# Fitting a minibinder to a restriction endonuclease subunit

A tyrosine closed the target chain, at the tip of a loop that shared our site with a group of helical aromatic residues and a pair of arginines. The target was restriction endonuclease subunit S from Escherichia coli, possibly just one domain of it.

Target sequence: VKRLKLGELCVIGDGLHGTPEYDANGDYFFINGNNLGYQKISFNDNTKKVNDSMFKKHGIHFDPINTVFLSINGTIGNVSFYNNEKIVLGKSVAYFKIKSPELHTRYLFYFLQTNYAKQYFENQKTGSTIKNLGLKSLRAFEVPIPSY

Starting binder, a 94-residue helical miniprotein: GFTDRSERRIRRFVFRGARNFQEALDLAIALFKAEMDDVPASGSERVARFFLRLAREIARRARRDGTFSRRLARRVRRFRRGIRRAARRARRAQ

Predicted complex (target, then binder):
Amino acid sequence: VKRLKLGELCVIGDGLHGTPEYDANGDYFFINGNNLGYQKISFNDNTKKVNDSMFKKHGIHFDPINTVFLSINGTIGNVSFYNNEKIVLGKSVAYFKIKSPELHTRYLFYFLQTNYAKQYFENQKTGSTIKNLGLKSLRAFEVPIPSY
Amino acid sequence: GFTDRSERRIRRFVFRGARNFQEALDLAIALFKAEMDDVPASGSERVARFFLRLAREIARRARRDGTFSRRLARRVRRFRRGIRRAARRARRAQ
Repeated sequence: VKRLKLGELCVIGDGLHGTPEYDANGDYFFINGNNLGYQKISFNDNTKKVNDSMFKKHGIHFDPINTVFLSINGTIGNVSFYNNEKIVLGKSVAYFKIKSPELHTRYLFYFLQTNYAKQYFENQKTGSTIKNLGLKSLRAFEVPIPSY
Repeated sequence: GFTDRSERRIRRFVFRGARNFQEALDLAIALFKAEMDDVPASGSERVARFFLRLAREIARRARRDGTFSRRLARRVRRFRRGIRRAARRARRAQ
């Protein structure tokens, strides 16, 4: 059984460090880890918006076929698919852009929600008051990969 | 599609890829959900039947190994109930 590091299988990063200029009339939602809901990104009345200029400056292009999001600051472990939402990510959201045919998006999505993954996150998180899961730890995470 | 080859590959992966039976169950759960998302509604009963058998096999092997804890038993039961619910949802969606 093959075990591979997620950093070898995915491009892994996080969102904007800092607070963008909000625009209530903007077309894009500014997303933090608490917006990662059950299977998909969720929005509410408190979710801030940003305009096209902020997306051009700080936005990241994603493809639903290869993208999974994970909360990594404060609330750690919420996982969502990407479904072409208009978003700009904050630093509390990590993205996985899968670049290897060996890893299937749906397997990664459900694997990150297993006790196996949660135990890894618990062992790797840092901080005392507000917990954080570092990108280096995500890149180093060795995951068993099913053969297809 | 979901074939005899798929079943053999998944069984091998779950039992050889896991370091213990709690982890084997974790892998089985992740694969079940991924396969159910991918299979057309007409194939959902075959996937569900296979994973029900796999859950029973995990429990059987854990008993033989002496590691069938109360926690693992609860998790296996919960997984099996979840499989049945997912299969019913897939049938209704047909």

Every structure and every effect on binding came from a model's predictions, not from measurements.

At the outset, the binder's second helix lay along the target's helical residues from Arg106 to Tyr116, while its first helix met the target's Val1, Arg3 and the loop around Pro146. Each mutant was made from the current lead and compared with it.

## 1. Positions 26, 31 and 34

With tyrosine in place of Asp26, aspartate in place of Leu31 and valine in place of Ala34, the mutant ranked far worse. The model could not place it reliably. Binder Asp26 had hydrogen-bonded to the backbone of target Tyr116, Leu31 had rested on target Tyr107 and Pro146, and Ala34 had touched target Arg106. Burying a charge at 31 may have been costly, but all three edits were suspects.

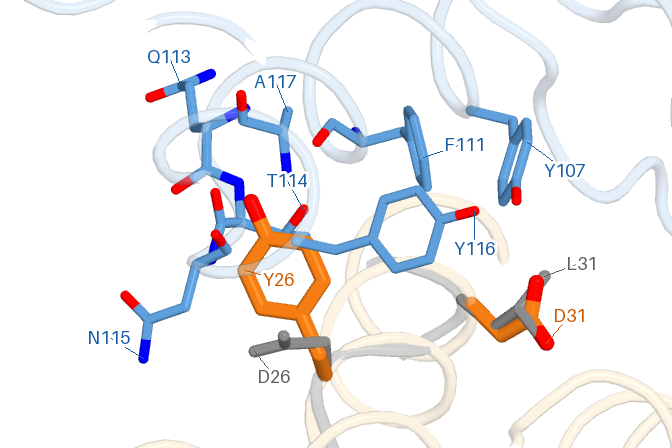
Tyrosine in place of Asp26 and aspartate in place of Leu31, laid onto the earlier pose near target Tyr107, Asn115 and Tyr116, with old side chains gray, new ones orange and target residues blue. Each close-up shows one of several predicted models, with close polar atoms joined by dashes; a bond that most other predictions lack is treated as absent in the text.

## 2. Positions 43 and 86

Glutamine in place of Gly43 and arginine in place of Ala86 improved the modelled interface, and this mutant became the current lead. Neither position held a steady target contact before or after. Elsewhere, binder Phe13 reached target Tyr107 and binder Arg19 settled against target Arg3, so any benefit was probably indirect.

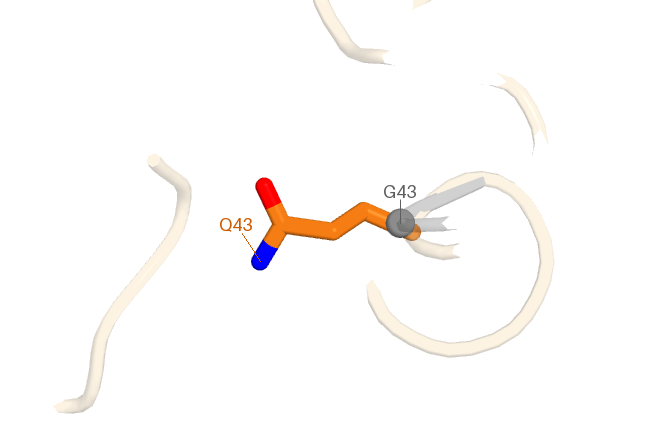
Glutamine in place of Gly43, with no target residue near enough to draw.

## 3. Position 33

Glycine in place of Lys33 ranked better and was carried forward. The lysine had lain against target Tyr110, which glycine only grazed. Binder Ala30 now reached target Phe111, and binder Asp26 and Arg75 gained contacts with target Asn115, although binder Asp37 lost its salt bridge to target Arg106. Removing the long side chain may have let the helix settle differently.

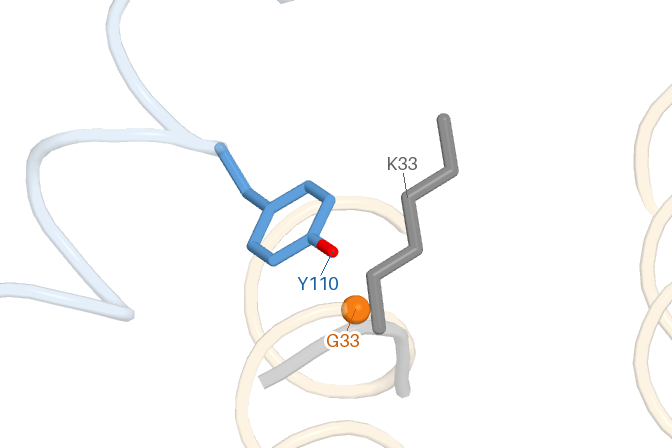
Glycine in place of Lys33, beside target Tyr110.

## 4. Positions 23, 31 and 37

Isoleucine in place of both Glu23 and Leu31, with tyrosine in place of Asp37, was far less likely to bind, by the model. Ile31 kept leucine's partners, but Ile23 could not form the salt bridge to target Arg3. Tyr37 leaned on target Phe81 and Arg106, giving up the hydrogen bond to target Tyr110. Either polar loss could have contributed.

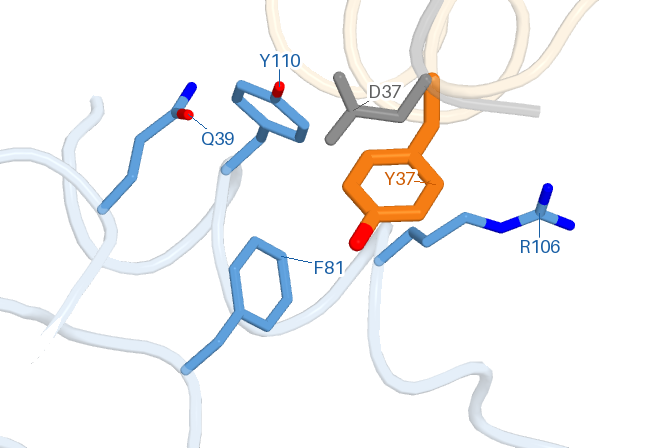
Tyrosine in place of Asp37, near target Phe81, Arg106 and Tyr110.

## 5. Position 17

Alanine in place of Gly17 ranked lower. Its methyl group touched target Val1, and the backbone hydrogen bond to target Arg3 survived. Binder Arg19 and Glu23, however, lost their contacts with Arg3. In this setting, the gains apparently did not cover the losses.

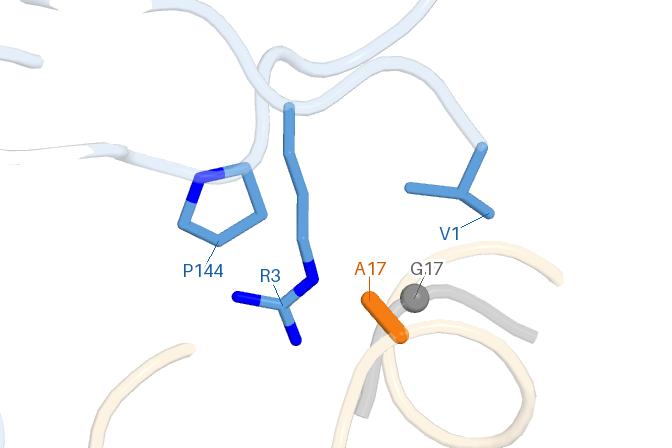
Alanine in place of Gly17, near target Val1, Arg3 and Pro144.

## 6. Positions 4 and 6

The modelled interface deteriorated with alanine in place of Asp4 and methionine in place of Ser6. Neither of these first-helix positions steadily touched the target, and binder Arg9 even gained a hydrogen bond to the backbone of target Tyr148. The contacts did not explain the decline.

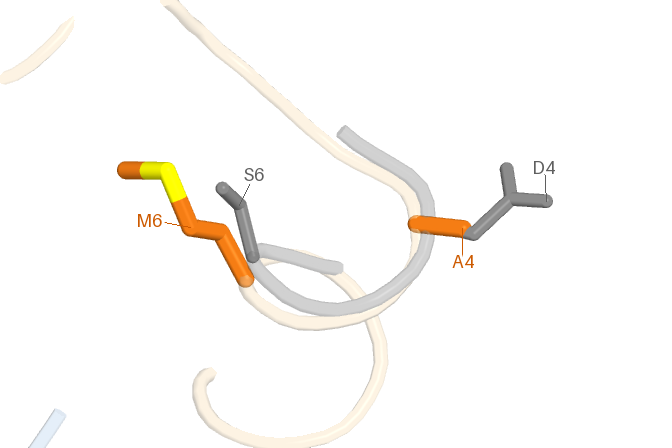
Alanine in place of Asp4 and methionine in place of Ser6, with no target residue within drawing range.

## 7. Positions 13 and 71

Tryptophan in place of Phe13, together with leucine in place of Arg71, was expected to hurt binding. The larger ring traded target Pro144 and Ile145 for Ser147 and Tyr148, suggesting a poorer fit in the original niche. Position 71 also lost its faint touch on target Asn115, so the blame could not be divided.

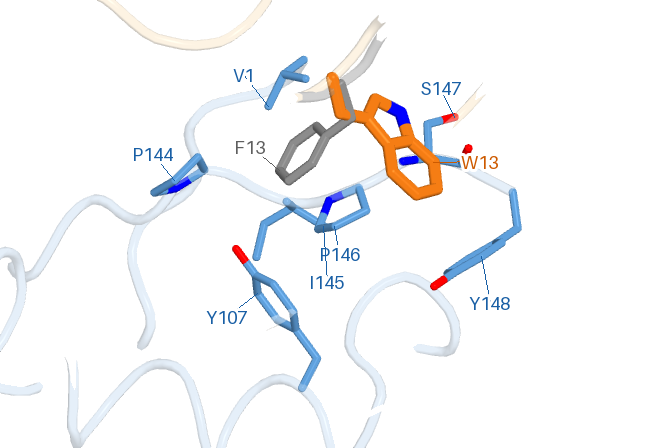
Tryptophan in place of Phe13, among target Val1 and residues Pro144 to Tyr148.

## 8. Positions 17, 27 and 35

A mutant with alanine in place of Gly17, phenylalanine in place of Leu27 and valine in place of Glu35 ranked higher and became the current lead. Where leucine had touched only target Pro144, Phe27 also reached Phe111 and Tyr116, a natural setting for an aromatic ring. Ala17 met target Val1 and Pro144. Val35 joined binder Ile10 and Leu31 around the target's terminal Tyr148, while the Glu23 salt bridge disappeared.

Alanine alone had ranked lower, so the gain presumably depended on one or both of its companions.

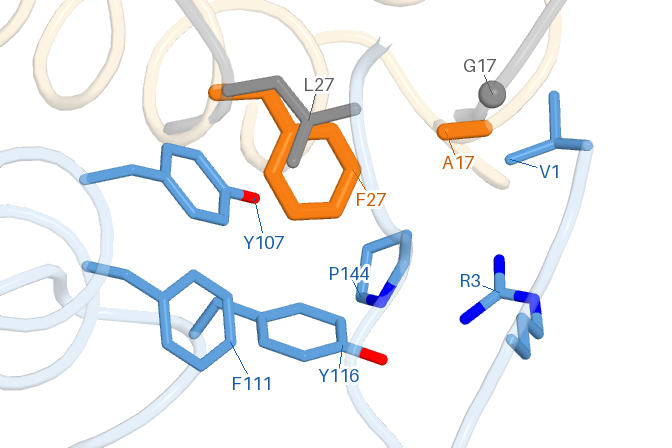
Phenylalanine in place of Leu27 and alanine in place of Gly17, near target Val1, Phe111, Tyr116 and Pro144.

## 9. Positions 17 and 37

Glutamate in place of both Ala17 and Asp37 ranked far lower. Glu17 added a salt bridge to target Arg3, and Glu37 kept aspartate's interactions, including the by now restored bridge to target Arg106. Binder Phe13 lost target Val1, but that hardly explained so large a fall. Perhaps the longer side chains fitted only with strain.

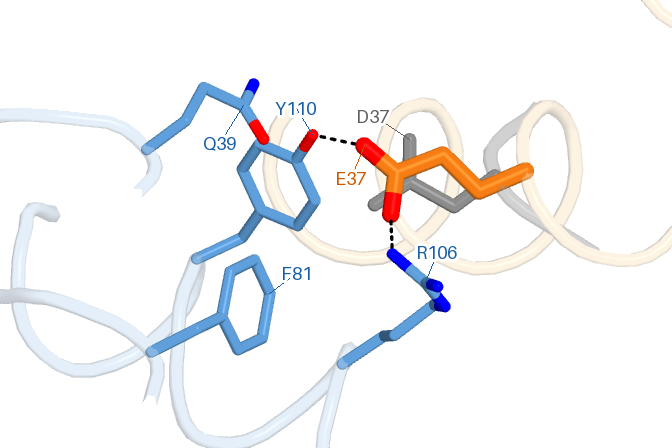
Glutamate in place of Asp37, near target Arg106 and Tyr110.

## 10. Positions 1 and 35

Serine in place of Gly1 and isoleucine in place of Val35 left the ranking about the same, and were not kept. The binder's first residue stayed clear of the target, and isoleucine leaned on target Tyr148 much as valine had.

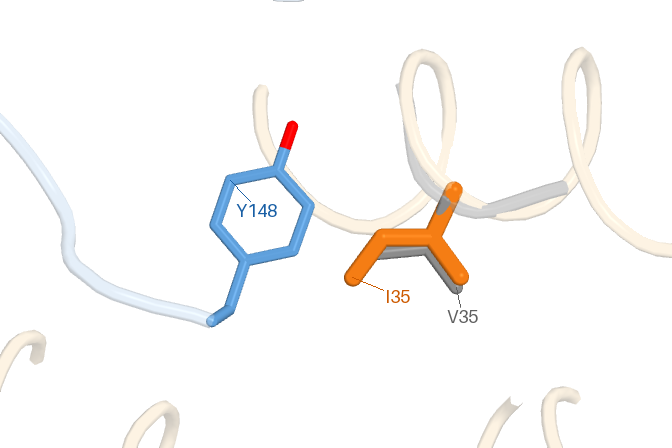
Isoleucine in place of Val35, beside target Tyr148.

## 11. Positions 17, 27 and 35

With valine in place of both Ala17 and Phe27, and histidine in place of Val35, the modelled interface deteriorated sharply. Val17 and His35 kept their predecessors' partners, but the short Val27 missed target Phe111 and Tyr116. Binder Arg9 and Ile10 also left the target's tail. The returning Glu23 salt bridge evidently did not compensate.

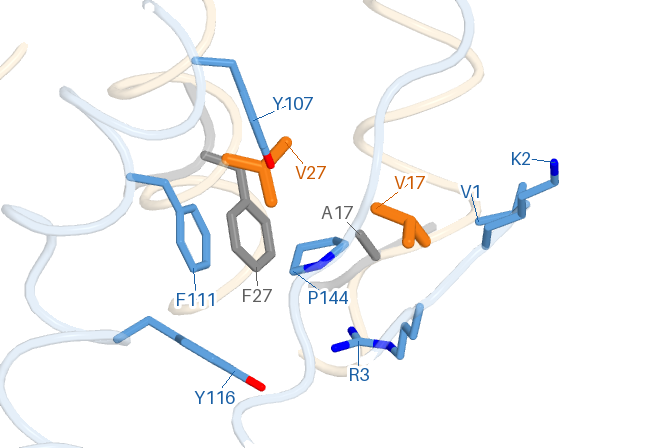
Valine in place of Ala17 and Phe27, near target Val1, Phe111, Tyr116 and Pro144.

## 12. Position 9

Aspartate in place of Arg9 ranked about level, so arginine stayed. The contact with target Ser147 dwindled to a graze, suggesting that neither it nor the positive charge mattered much.

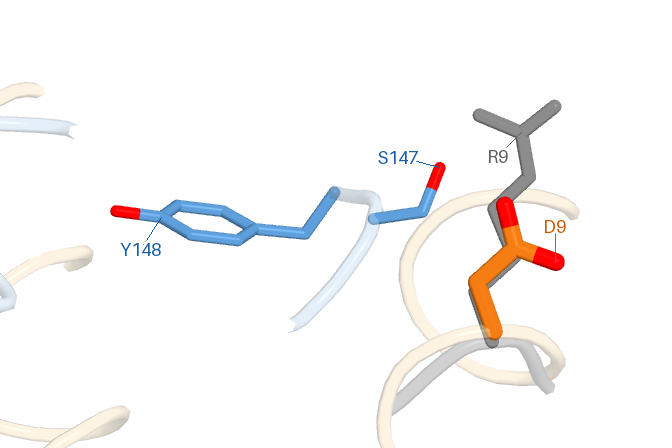
Aspartate in place of Arg9, near target Ser147 and Tyr148.

## 13. Position 38

Asparagine in place of Asp38 was expected to make little difference to binding, and was not adopted. Although aspartate had bridged to target Arg106 in the starting design, it now only brushed that residue, as did asparagine.

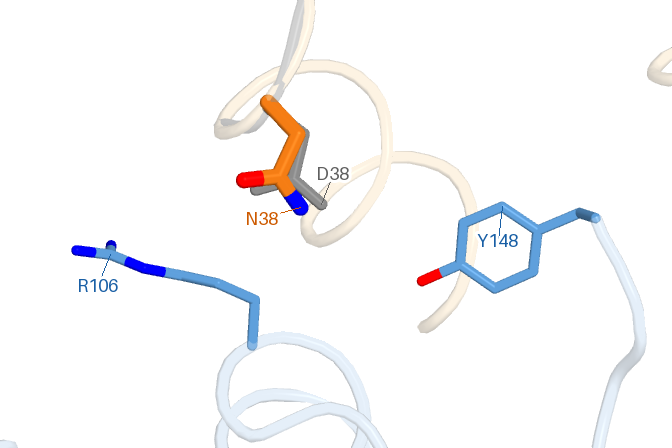
Asparagine in place of Asp38, near target Arg106 and Tyr148.

## 14. Positions 17, 27 and 75

Glycine in place of Ala17, leucine in place of Phe27 and tyrosine in place of Arg75 ranked worse. Tyr75 gained a hydrogen bond to target Asn115, but the two reversions gave up nonpolar contacts, with Leu27 reaching only target Pro144. Binder Ile10 and Val35 also lost target Tyr148, hinting that packing there depended on how the neighbouring residues were seated.

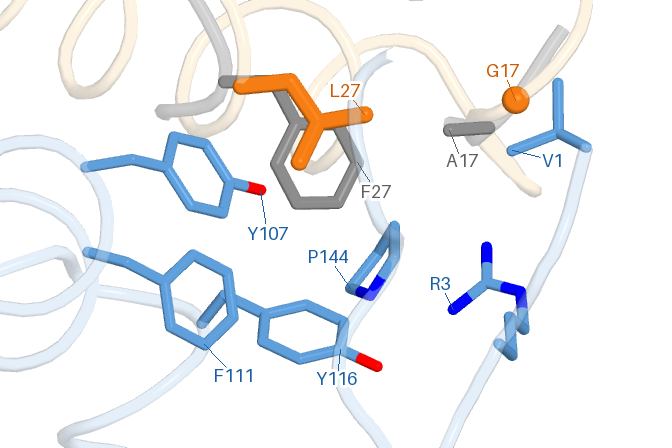
Leucine in place of Phe27 and glycine in place of Ala17, near target Val1, Phe111, Tyr116 and Pro144.

## 15. Positions 13, 30 and 86

Lysine in place of Phe13, histidine in place of Ala30 and leucine in place of Arg86 gave a mutant far less likely to bind, by the model. No dependable pose emerged. Binder Ala30 had nestled among target Tyr107, Tyr110 and Phe111, where histidine probably lacked room, and lysine brought a charge to the nonpolar niche of Phe13. Arg86 had merely skimmed target Tyr110.

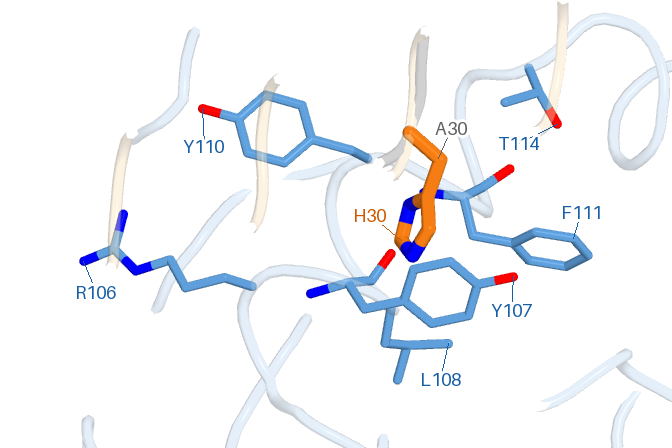
Histidine in place of Ala30, laid onto the earlier pose near target Tyr107, Tyr110 and Phe111.

## 16. Positions 26 and 34

Asparagine in place of Asp26 and valine in place of Ala34 ranked far worse, with the binder's placement left uncertain. Branched valine may have crowded target Arg106 and Tyr107, or the backbone of target Tyr116 may have preferred a charged acceptor. As in the first mutant, these positions changed together and could not be separated.

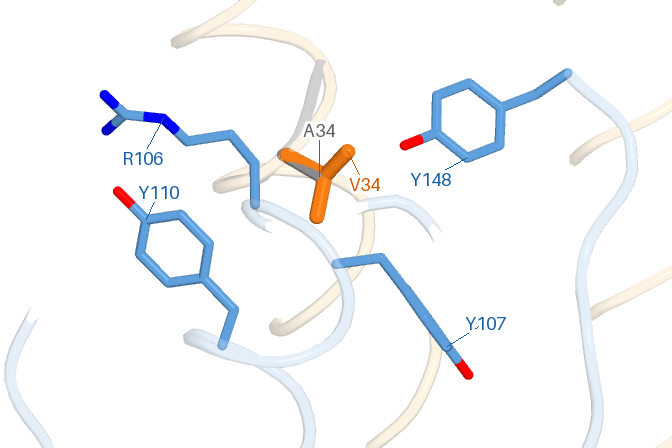
Valine in place of Ala34, laid onto the earlier pose near target Arg106, Tyr107 and Tyr110.

## 17. Position 31

Threonine in place of Leu31 scarcely moved the ranking, and leucine was retained. The smaller residue kept target Tyr148 but let go of Tyr107 and Pro146, so those contacts seemed dispensable.

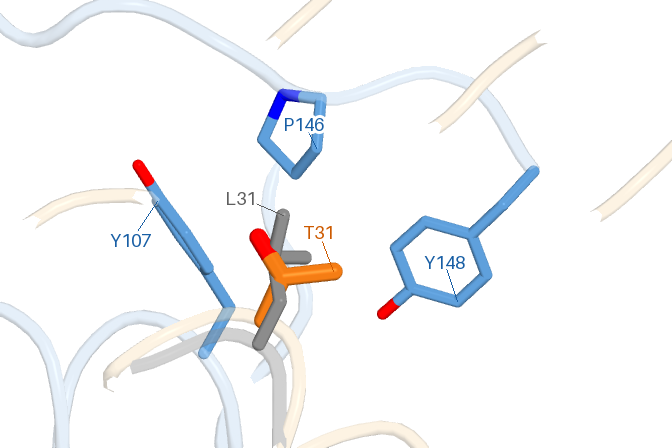
Threonine in place of Leu31, near target Tyr107, Pro146 and Tyr148.

## 18. Positions 31 and 37

Methionine in place of Leu31 with asparagine in place of Asp37 was expected to hurt binding greatly. Methionine kept all of leucine's partners. Asparagine still hydrogen-bonded to target Tyr110 but could not form the salt bridge to Arg106, and binder Ala30 lost target Phe111. Since position 31 had tolerated threonine, the edit at 37 was the likelier cause, though it was never tested alone.

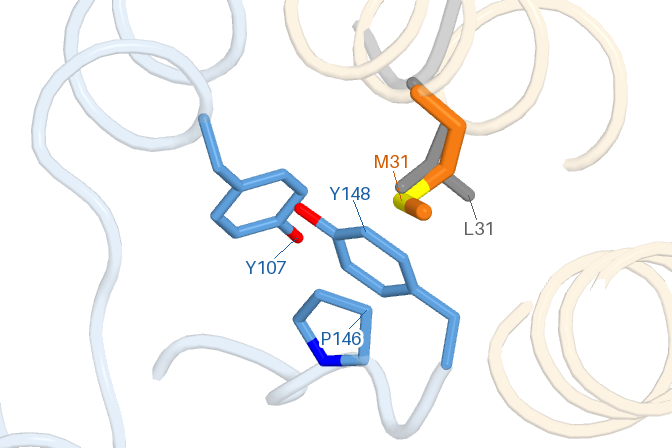
Methionine in place of Leu31, near target Tyr107, Pro146 and Tyr148.

## What the predictions favored

The eighth mutant was the best overall, ranking far better than the start with a confidently predicted interface. It carried Ala17, Phe27, Gly33, Val35, Gln43 and Arg86.

Final binder: GFTDRSERRIRRFVFRAARNFQEALDFAIALFGAVMDDVPASQSERVARFFLRLAREIARRARRDGTFSRRLARRVRRFRRGIRRRARRARRAQ

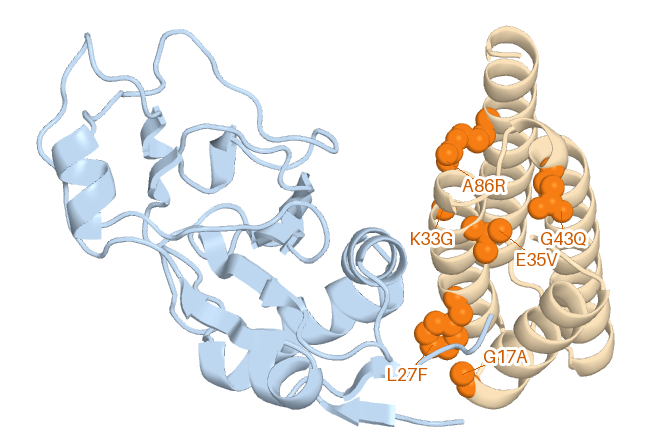
The final complex, with the target pale blue, the binder pale orange and side chains that differ from the start as orange spheres.

The predictions favored a nonpolar centre. Binder Phe27 spanned target Phe111, Tyr116 and Pro144, while binder Phe13 covered target Val1 and Pro144 to Pro146. Valine or isoleucine at 35 suited target Tyr148, and alanine at 17 was favored only alongside other edits. Small residues at 30, 33 and 34 let the binder's second helix lie against the target's helical face.

Two binder aspartates flanked that centre, Asp26 at the backbone of target Tyr116 and Asp37 at target Arg106 and Tyr110. Every mutant replacing either ranked far worse, though always with other edits present. Positions 9, 31 and 38 were more forgiving, and a salt bridge to target Arg3 appeared optional. On this evidence, the changes to avoid were replacing those aspartates, adding bulk at 30 or 34, shrinking 27 and putting charge into the nonpolar patch.